Researcher: The target is a VapC family toxin from a type II toxin-antitoxin system of Euryarchaeota, and the binder is a nanobody.

Target sequence: MTSENLRIMDANVIIYALIEQNRPNLNSKTVNLKKNSRKIVKRVTEGEKVHITTTQISEAANILEKLTEQDISIRIQRFLLEHPSFRIIETTVQDMKDAHRVVETYKDNKIGLNDAIAYVTMQKLNCKEIYTFDKHFDIFQDVVRIEN

Starting nanobody: QVQLVESGGGLVQPGGSLRLSCAASGFTFDSDNGNIVGWFRQAPGQGLEAVAAILLLLGITYYADSVKGRFTISRDNSKNTLYLQMNSLRAEDTAVYYCAAQDKPYSYSAGSFDYWGQGTLVTVSS

Co-folded model of the target and the binder:
Amino acid sequence: MTSENLRIMDANVIIYALIEQNRPNLNSKTVNLKKNSRKIVKRVTEGEKVHITTTQISEAANILEKLTEQDISIRIQRFLLEHPSFRIIETTVQDMKDAHRVVETYKDNKIGLNDAIAYVTMQKLNCKEIYTFDKHFDIFQDVVRIEN
Amino acid sequence: QVQLVESGGGLVQPGGSLRLSCAASGFTFDSDNGNIVGWFRQAPGQGLEAVAAILLLLGITYYADSVKGRFTISRDNSKNTLYLQMNSLRAEDTAVYYCAAQDKPYSYSAGSFDYWGQGTLVTVSS
Repeated sequence: MTSENLRIMDANVIIYALIEQNRPNLNSKTVNLKKNSRKIVKRVTEGEKVHITTTQISEAANILEKLTEQDISIRIQRFLLEHPSFRIIETTVQDMKDAHRVVETYKDNKIGLNDAIAYVTMQKLNCKEIYTFDKHFDIFQDVVRIEN
Repeated sequence: QVQLVESGGGLVQPGGSLRLSCAASGFTFDSDNGNIVGWFRQAPGQGLEAVAAILLLLGITYYADSVKGRFTISRDNSKNTLYLQMNSLRAEDTAVYYCAAQDKPYSYSAGSFDYWGQGTLVTVSS
């Protein structure tokens, strides 16, 4: 088993798993996203190893702080930084520059910088699969989105 | 309709141990659940204090500083039961202990919890 075969986890998986779980009037698409995100997170907490970037940790923490309280976000930060299932990948200045070029190249597809950072990281690691609900990744022929 | 029922309280000597249980109906303590569940206590003349909690999906636990190293929160999903193992008990642990649950992870403060048990009295005295 090599680290090259690990999937990368997008911040939106953690976010969907933890917010608005019992919200009334959720449409069926949102209910499925929450259900599937929880399945992914459960496998990871039970031992599936995944890559996660420092920018994805920051994104998840910041959004959860807004949608819940700082105390919850602090504990999620500790979980993402310390749980042994996560192989944390540092985002470097060069990664940011490479991601910026990806954003420029695909500006008509409106890919965001953090998604581009994830893509650049996947290329560096020869990683082909990403846990995400973000359909922007479909523009990349060498990427497979995993939603369950 | 969620119902939480505590048991296992009683009189115990300082240094002793006690295990509290919380049986749930209409709610599950399994790890597919993204909710926070936990234990609060209220000593005579005092406000509610969060004692221990767990974010079920991630297994993240919280303990008040006053109980760290002495109390352990756990659950048995097959019995749909939450536990609080209390060791090295002290007189200041005397309180009514409540099991509580919230619908979504928001905070560990009492105001964020939606469902409460009736409480079980723990008395630590010689």

Where do they meet?

Modeller: On a mostly helical surface, where the target's hydrophobic L18, V41, I72, I76 and F79 lie among charged R38, K42 and R75, with loop residues T68 and E69 nearby. Numbering is sequential along each chain, not an antibody scheme. All structures and binding effects here are computed, not measured, and may be mistaken.

Researcher: What does L55I do in the binder's CDR2?

Modeller: Predicted affinity rises, making this candidate the parent, the design to beat. Like leucine, isoleucine only grazes target L18 and I76, but it also reaches I72. Binder L57 gains contact with target K42, and binder Y106 with target L67, so the benefit may be indirect.

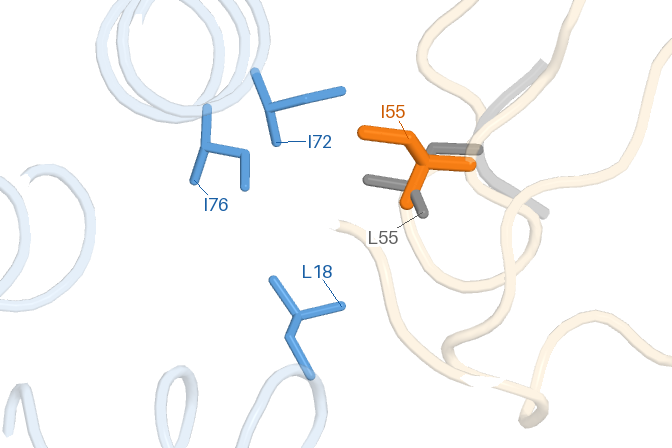
L55I beside target L18, I72 and I76, with the old side chain gray, the new one orange and target residues blue. The close-ups each come from a single predicted structure, whose polar contacts are dashed; the text follows the consensus of the predictions, so the two can differ.

Researcher: And L58F+K104R, in CDR2 and CDR3?

Modeller: Computed binding goes down. Phenylalanine keeps leucine's contacts with target L18, I76 and F79 and adds V41, while position 104 shifts from target Q21 to E20. Binder L57 loses target A17. The ring may crowd its neighbour, but neither replacement is isolated.

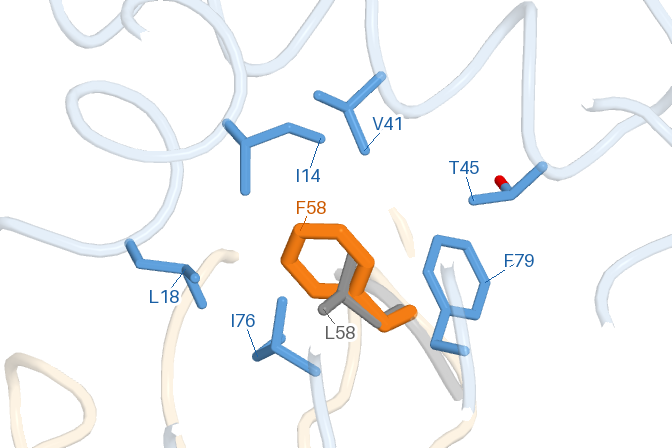
L58F among target L18, V41, I76 and F79.

Researcher: What about G34P in CDR1?

Modeller: The modelled interaction gets stronger, and this becomes the parent. Glycine brushes target A17, L18 and R38, whereas proline rests against R38. Binder S107 also gains a hydrogen bond to target E69. Proline restricts the backbone and may hold the loop in a suitable shape.

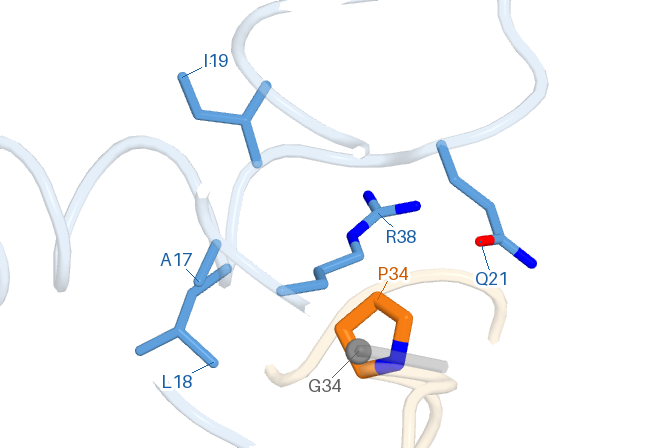
G34P near target A17, L18 and R38.

Researcher: How does S31D+P34G fare in that loop?

Modeller: Predicted affinity falls sharply. In the parent, S31 lightly touches target K42 and E46, and P34 meets target R38. This candidate has no reliable placement, so its contacts are unknown. Added flexibility or a negative charge near target E46 could contribute.

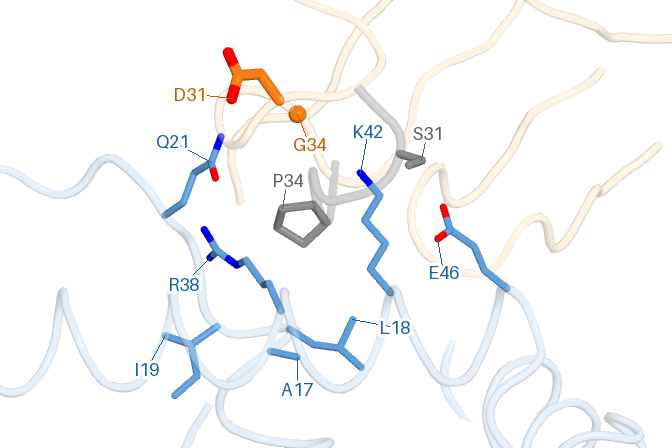
S31D+P34G overlaid on the parent's pose, near target R38, K42 and E46.

Researcher: What happens with L57A in CDR2?

Modeller: Predicted binding is reduced. Leucine lies against target A17, V41 and K42, while alanine meets A17 and R38. The binder also loses Y106's contact with target L67 and S107's hydrogen bond to target E69. A methyl group probably covers too little of the hydrophobic patch.

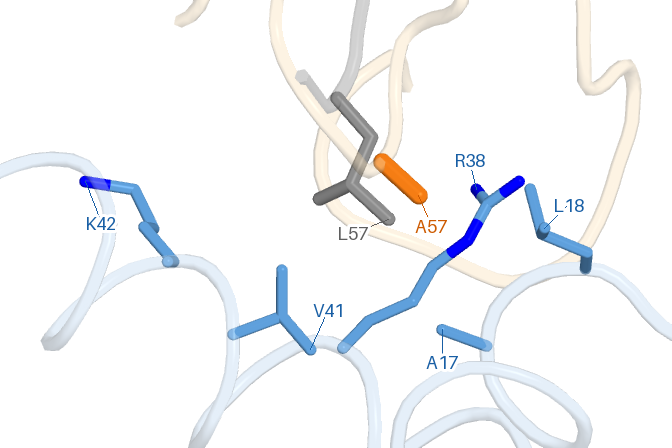
L57A beside target A17, R38, V41 and K42.

Researcher: And Y106K+Y108V in CDR3?

Modeller: The modelled interaction gets weaker. Position 106 keeps its backbone hydrogen bond with target E69, which needs no particular side chain, but loses its packing against L67, T68 and E69. Position 108 trades packing against target D71, I72 and R75 for a backbone hydrogen bond to D71. Lost aromatic surface is a likely cause, though each ring's share is unknown.

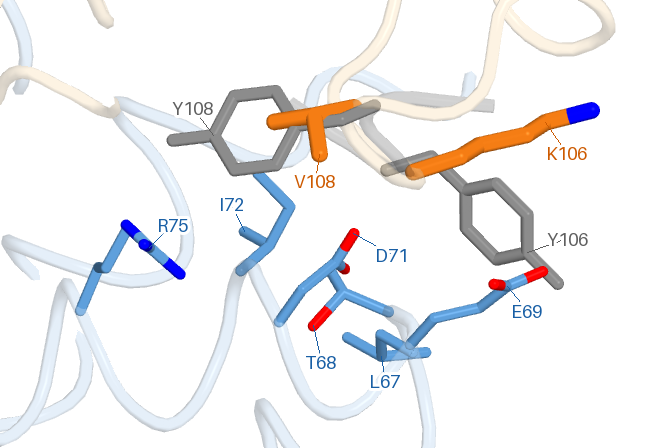
Y106K+Y108V along target L67, T68, E69, D71, I72 and R75.

Researcher: What comes of S31H+Y62D, in CDR1 and CDR2?

Modeller: Predicted affinity is far lower, and no dependable complex emerges. The parent's S31 skims target K42 and E46, and its Y62 leans on target R75. Aspartate might seem a natural partner for arginine, but nothing here supports that pairing, and either replacement could be responsible.

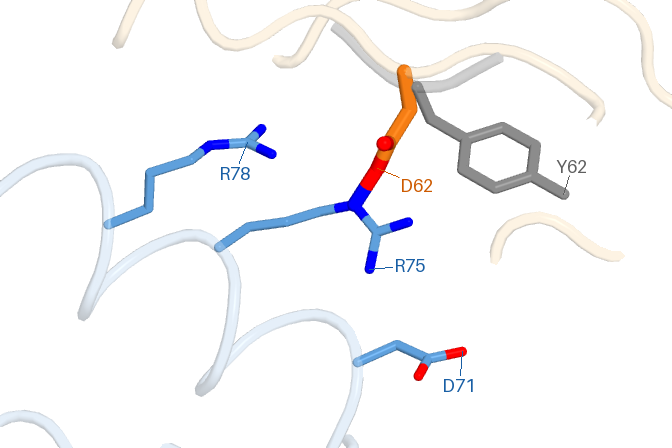
Y62D near target D71, R75 and R78.

Researcher: What about P34Q in CDR1?

Modeller: Computed binding goes down steeply. Proline sits against target R38, but with glutamine the binder cannot be placed with confidence. Glutamine's ability to hydrogen-bond apparently cannot substitute for the ring's constraint.

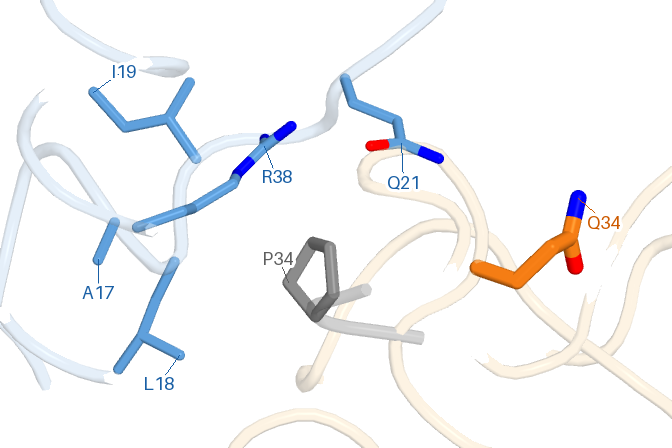
P34Q overlaid on the parent's pose, near target A17, L18 and R38.

Researcher: And Y62A in CDR2?

Modeller: Predicted binding is essentially unchanged, so the parent keeps tyrosine. Alanine still contacts target R75, suggesting the ring is dispensable. Its removal alone therefore seems unlikely to explain S31H+Y62D.

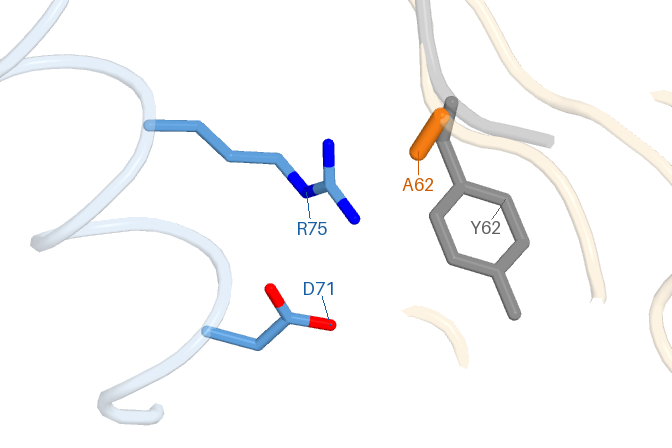
Y62A beside target D71 and R75.

Researcher: How does L57F do in the same loop?

Modeller: The modelled interaction gets much weaker. Leucine fits against target A17, V41 and K42, whereas phenylalanine yields no trustworthy arrangement. With alanine also unfavorable, this spot seems to suit a medium-sized aliphatic side chain.

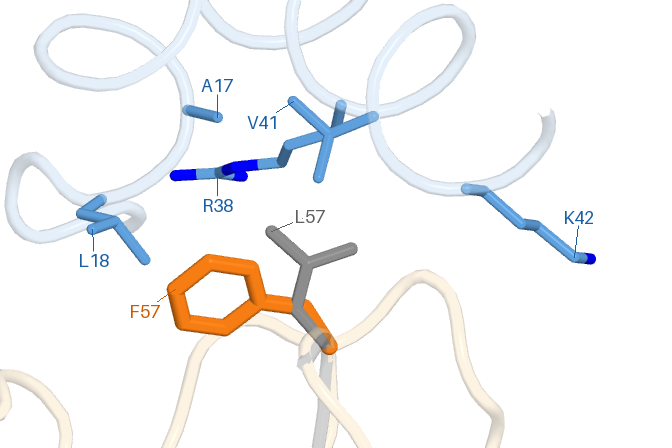
L57F overlaid on the parent's pose, among target A17, V41 and K42.

Researcher: What does N35Q do in CDR1?

Modeller: Predicted affinity is higher, giving a new parent. Asparagine only grazes target Q21. Glutamine hydrogen-bonds to target R38 and the backbone of A17 and L18, and nestles against L18. Its extra methylene plausibly brings the amide within reach. Binder S31 gains a backbone hydrogen bond to target R38, although binder Y106 loses target L67 and binder S107 its hydrogen bond to target E69.

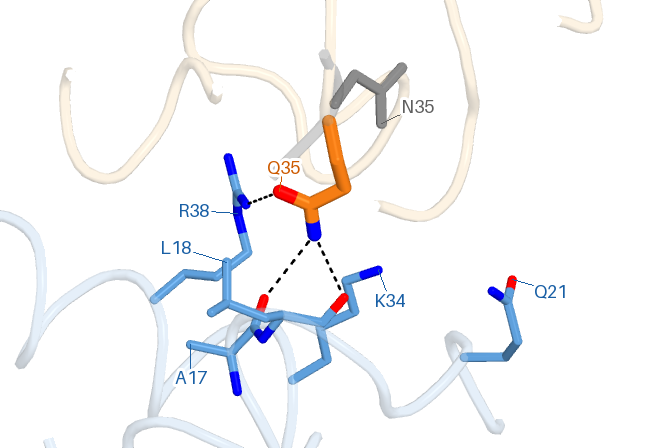
N35Q beside target A17, L18, Q21 and R38.

Researcher: And P34G alone, next door?

Modeller: Predicted binding is greatly reduced. In this parent, proline has no steady target contact, while glycine brushes target A17 and L18. Yet target R38 loses its hydrogen bonds with binder S31 and Q35 and its salt bridge with binder D32, which now pairs with target K42. That suggests proline works by shaping the loop for its neighbours.

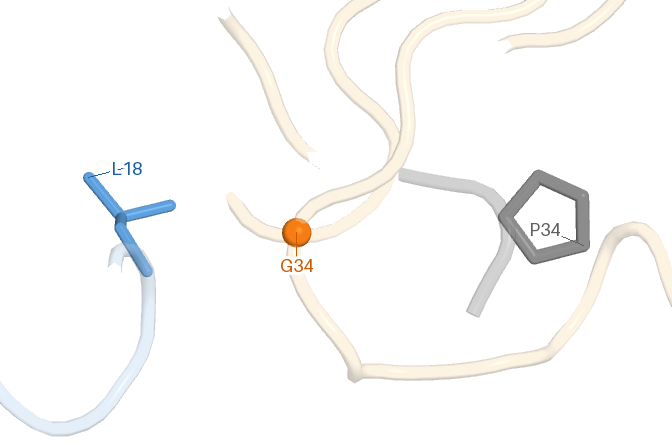
P34G near target L18, with the parent overlaid on the candidate's pose.

Researcher: What about Y108N in CDR3?

Modeller: Predicted affinity falls a long way. Tyrosine spans target D71, I72 and R75, while asparagine leaves the binder's placement uncertain. A small amide probably cannot replace that broad surface, consistent with the candidate carrying valine there.

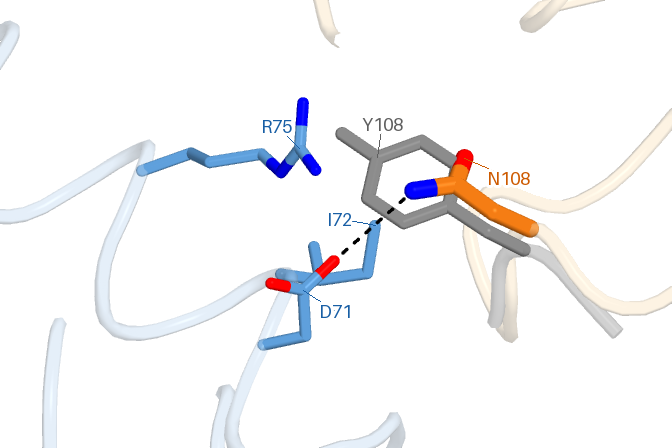
Y108N beside target D71, I72 and R75.

Researcher: How does I36L fare in CDR1?

Modeller: Computed binding stays about level, and the parent is retained. Either side chain makes only glancing contact with target I72. Nearby changes may cancel out: binder P105 picks up target I72, for example, as binder I55 loses it.

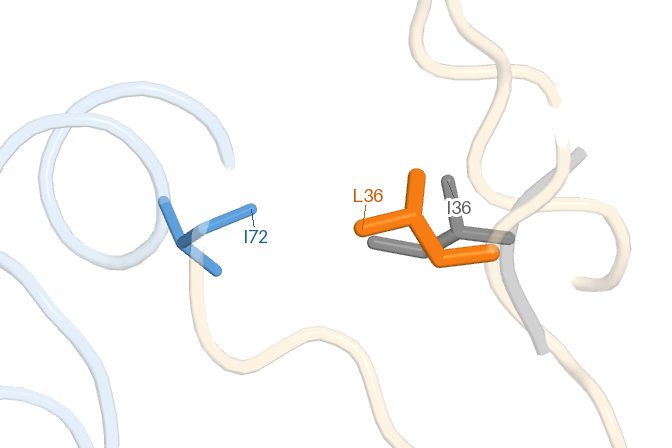
I36L near target I72.

Researcher: And I36L+K104R, in CDR1 and CDR3?

Modeller: Predicted binding is improved, and both replacements are kept. Position 36 still just skims target I72. Where lysine rests on target Q21, arginine lies against I19 and hydrogen-bonds to the backbone of L67. Binder Y106 regains target L67, and binder S107 its hydrogen bond to target E69. Since I36L alone is neutral, arginine's far-reaching guanidinium probably supplies the gain. Context seems to matter, because alongside L58F in an earlier parent it meets target E20 instead.

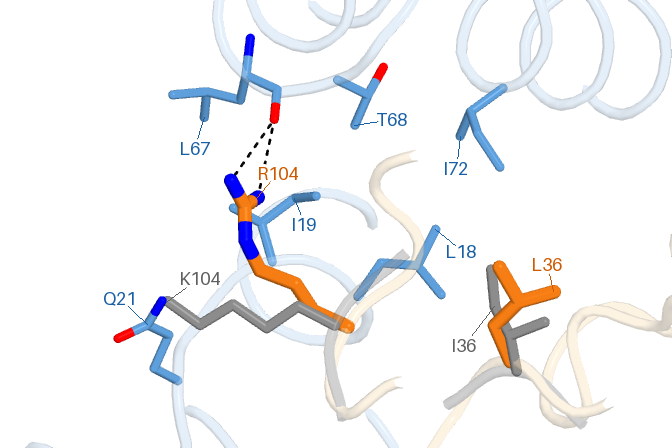
I36L+K104R near target I19, Q21, L67 and I72.

Researcher: Which candidate ranks highest overall?

Modeller: The one carrying L55I+G34P+N35Q+I36L+K104R, with a confidently modelled interface and predicted affinity far above the start.

Its sequence: QVQLVESGGGLVQPGGSLRLSCAASGFTFDSDNPQLVGWFRQAPGQGLEAVAAIILLLGITYYADSVKGRFTISRDNSKNTLYLQMNSLRAEDTAVYYCAAQDRPYSYSAGSFDYWGQGTLVTVSS

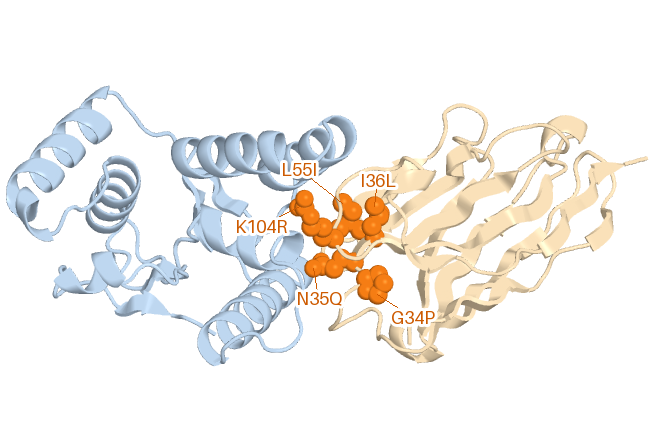
The final complex, with the target pale blue, the binder pale orange and side chains that differ from the start as orange spheres.

Researcher: What does this target want from a binder?

Modeller: The predictions favor aliphatic CDR2 side chains, with binder L57, L58 and I60 covering the patch around target L18, V41, I76 and F79, and isoleucine at 55. In CDR1, they favor proline at 34, apparently for loop shape, and glutamine at 35 to reach the target backbone. In CDR3, they favor tyrosines at 106 and 108 along target L67 to R75, and arginine at 104, at least alongside leucine at 36. Binder position 62 tolerates alanine. They disfavor glycine or glutamine at 34, alanine or phenylalanine at 57, asparagine at 108, and removing both of those CDR3 rings.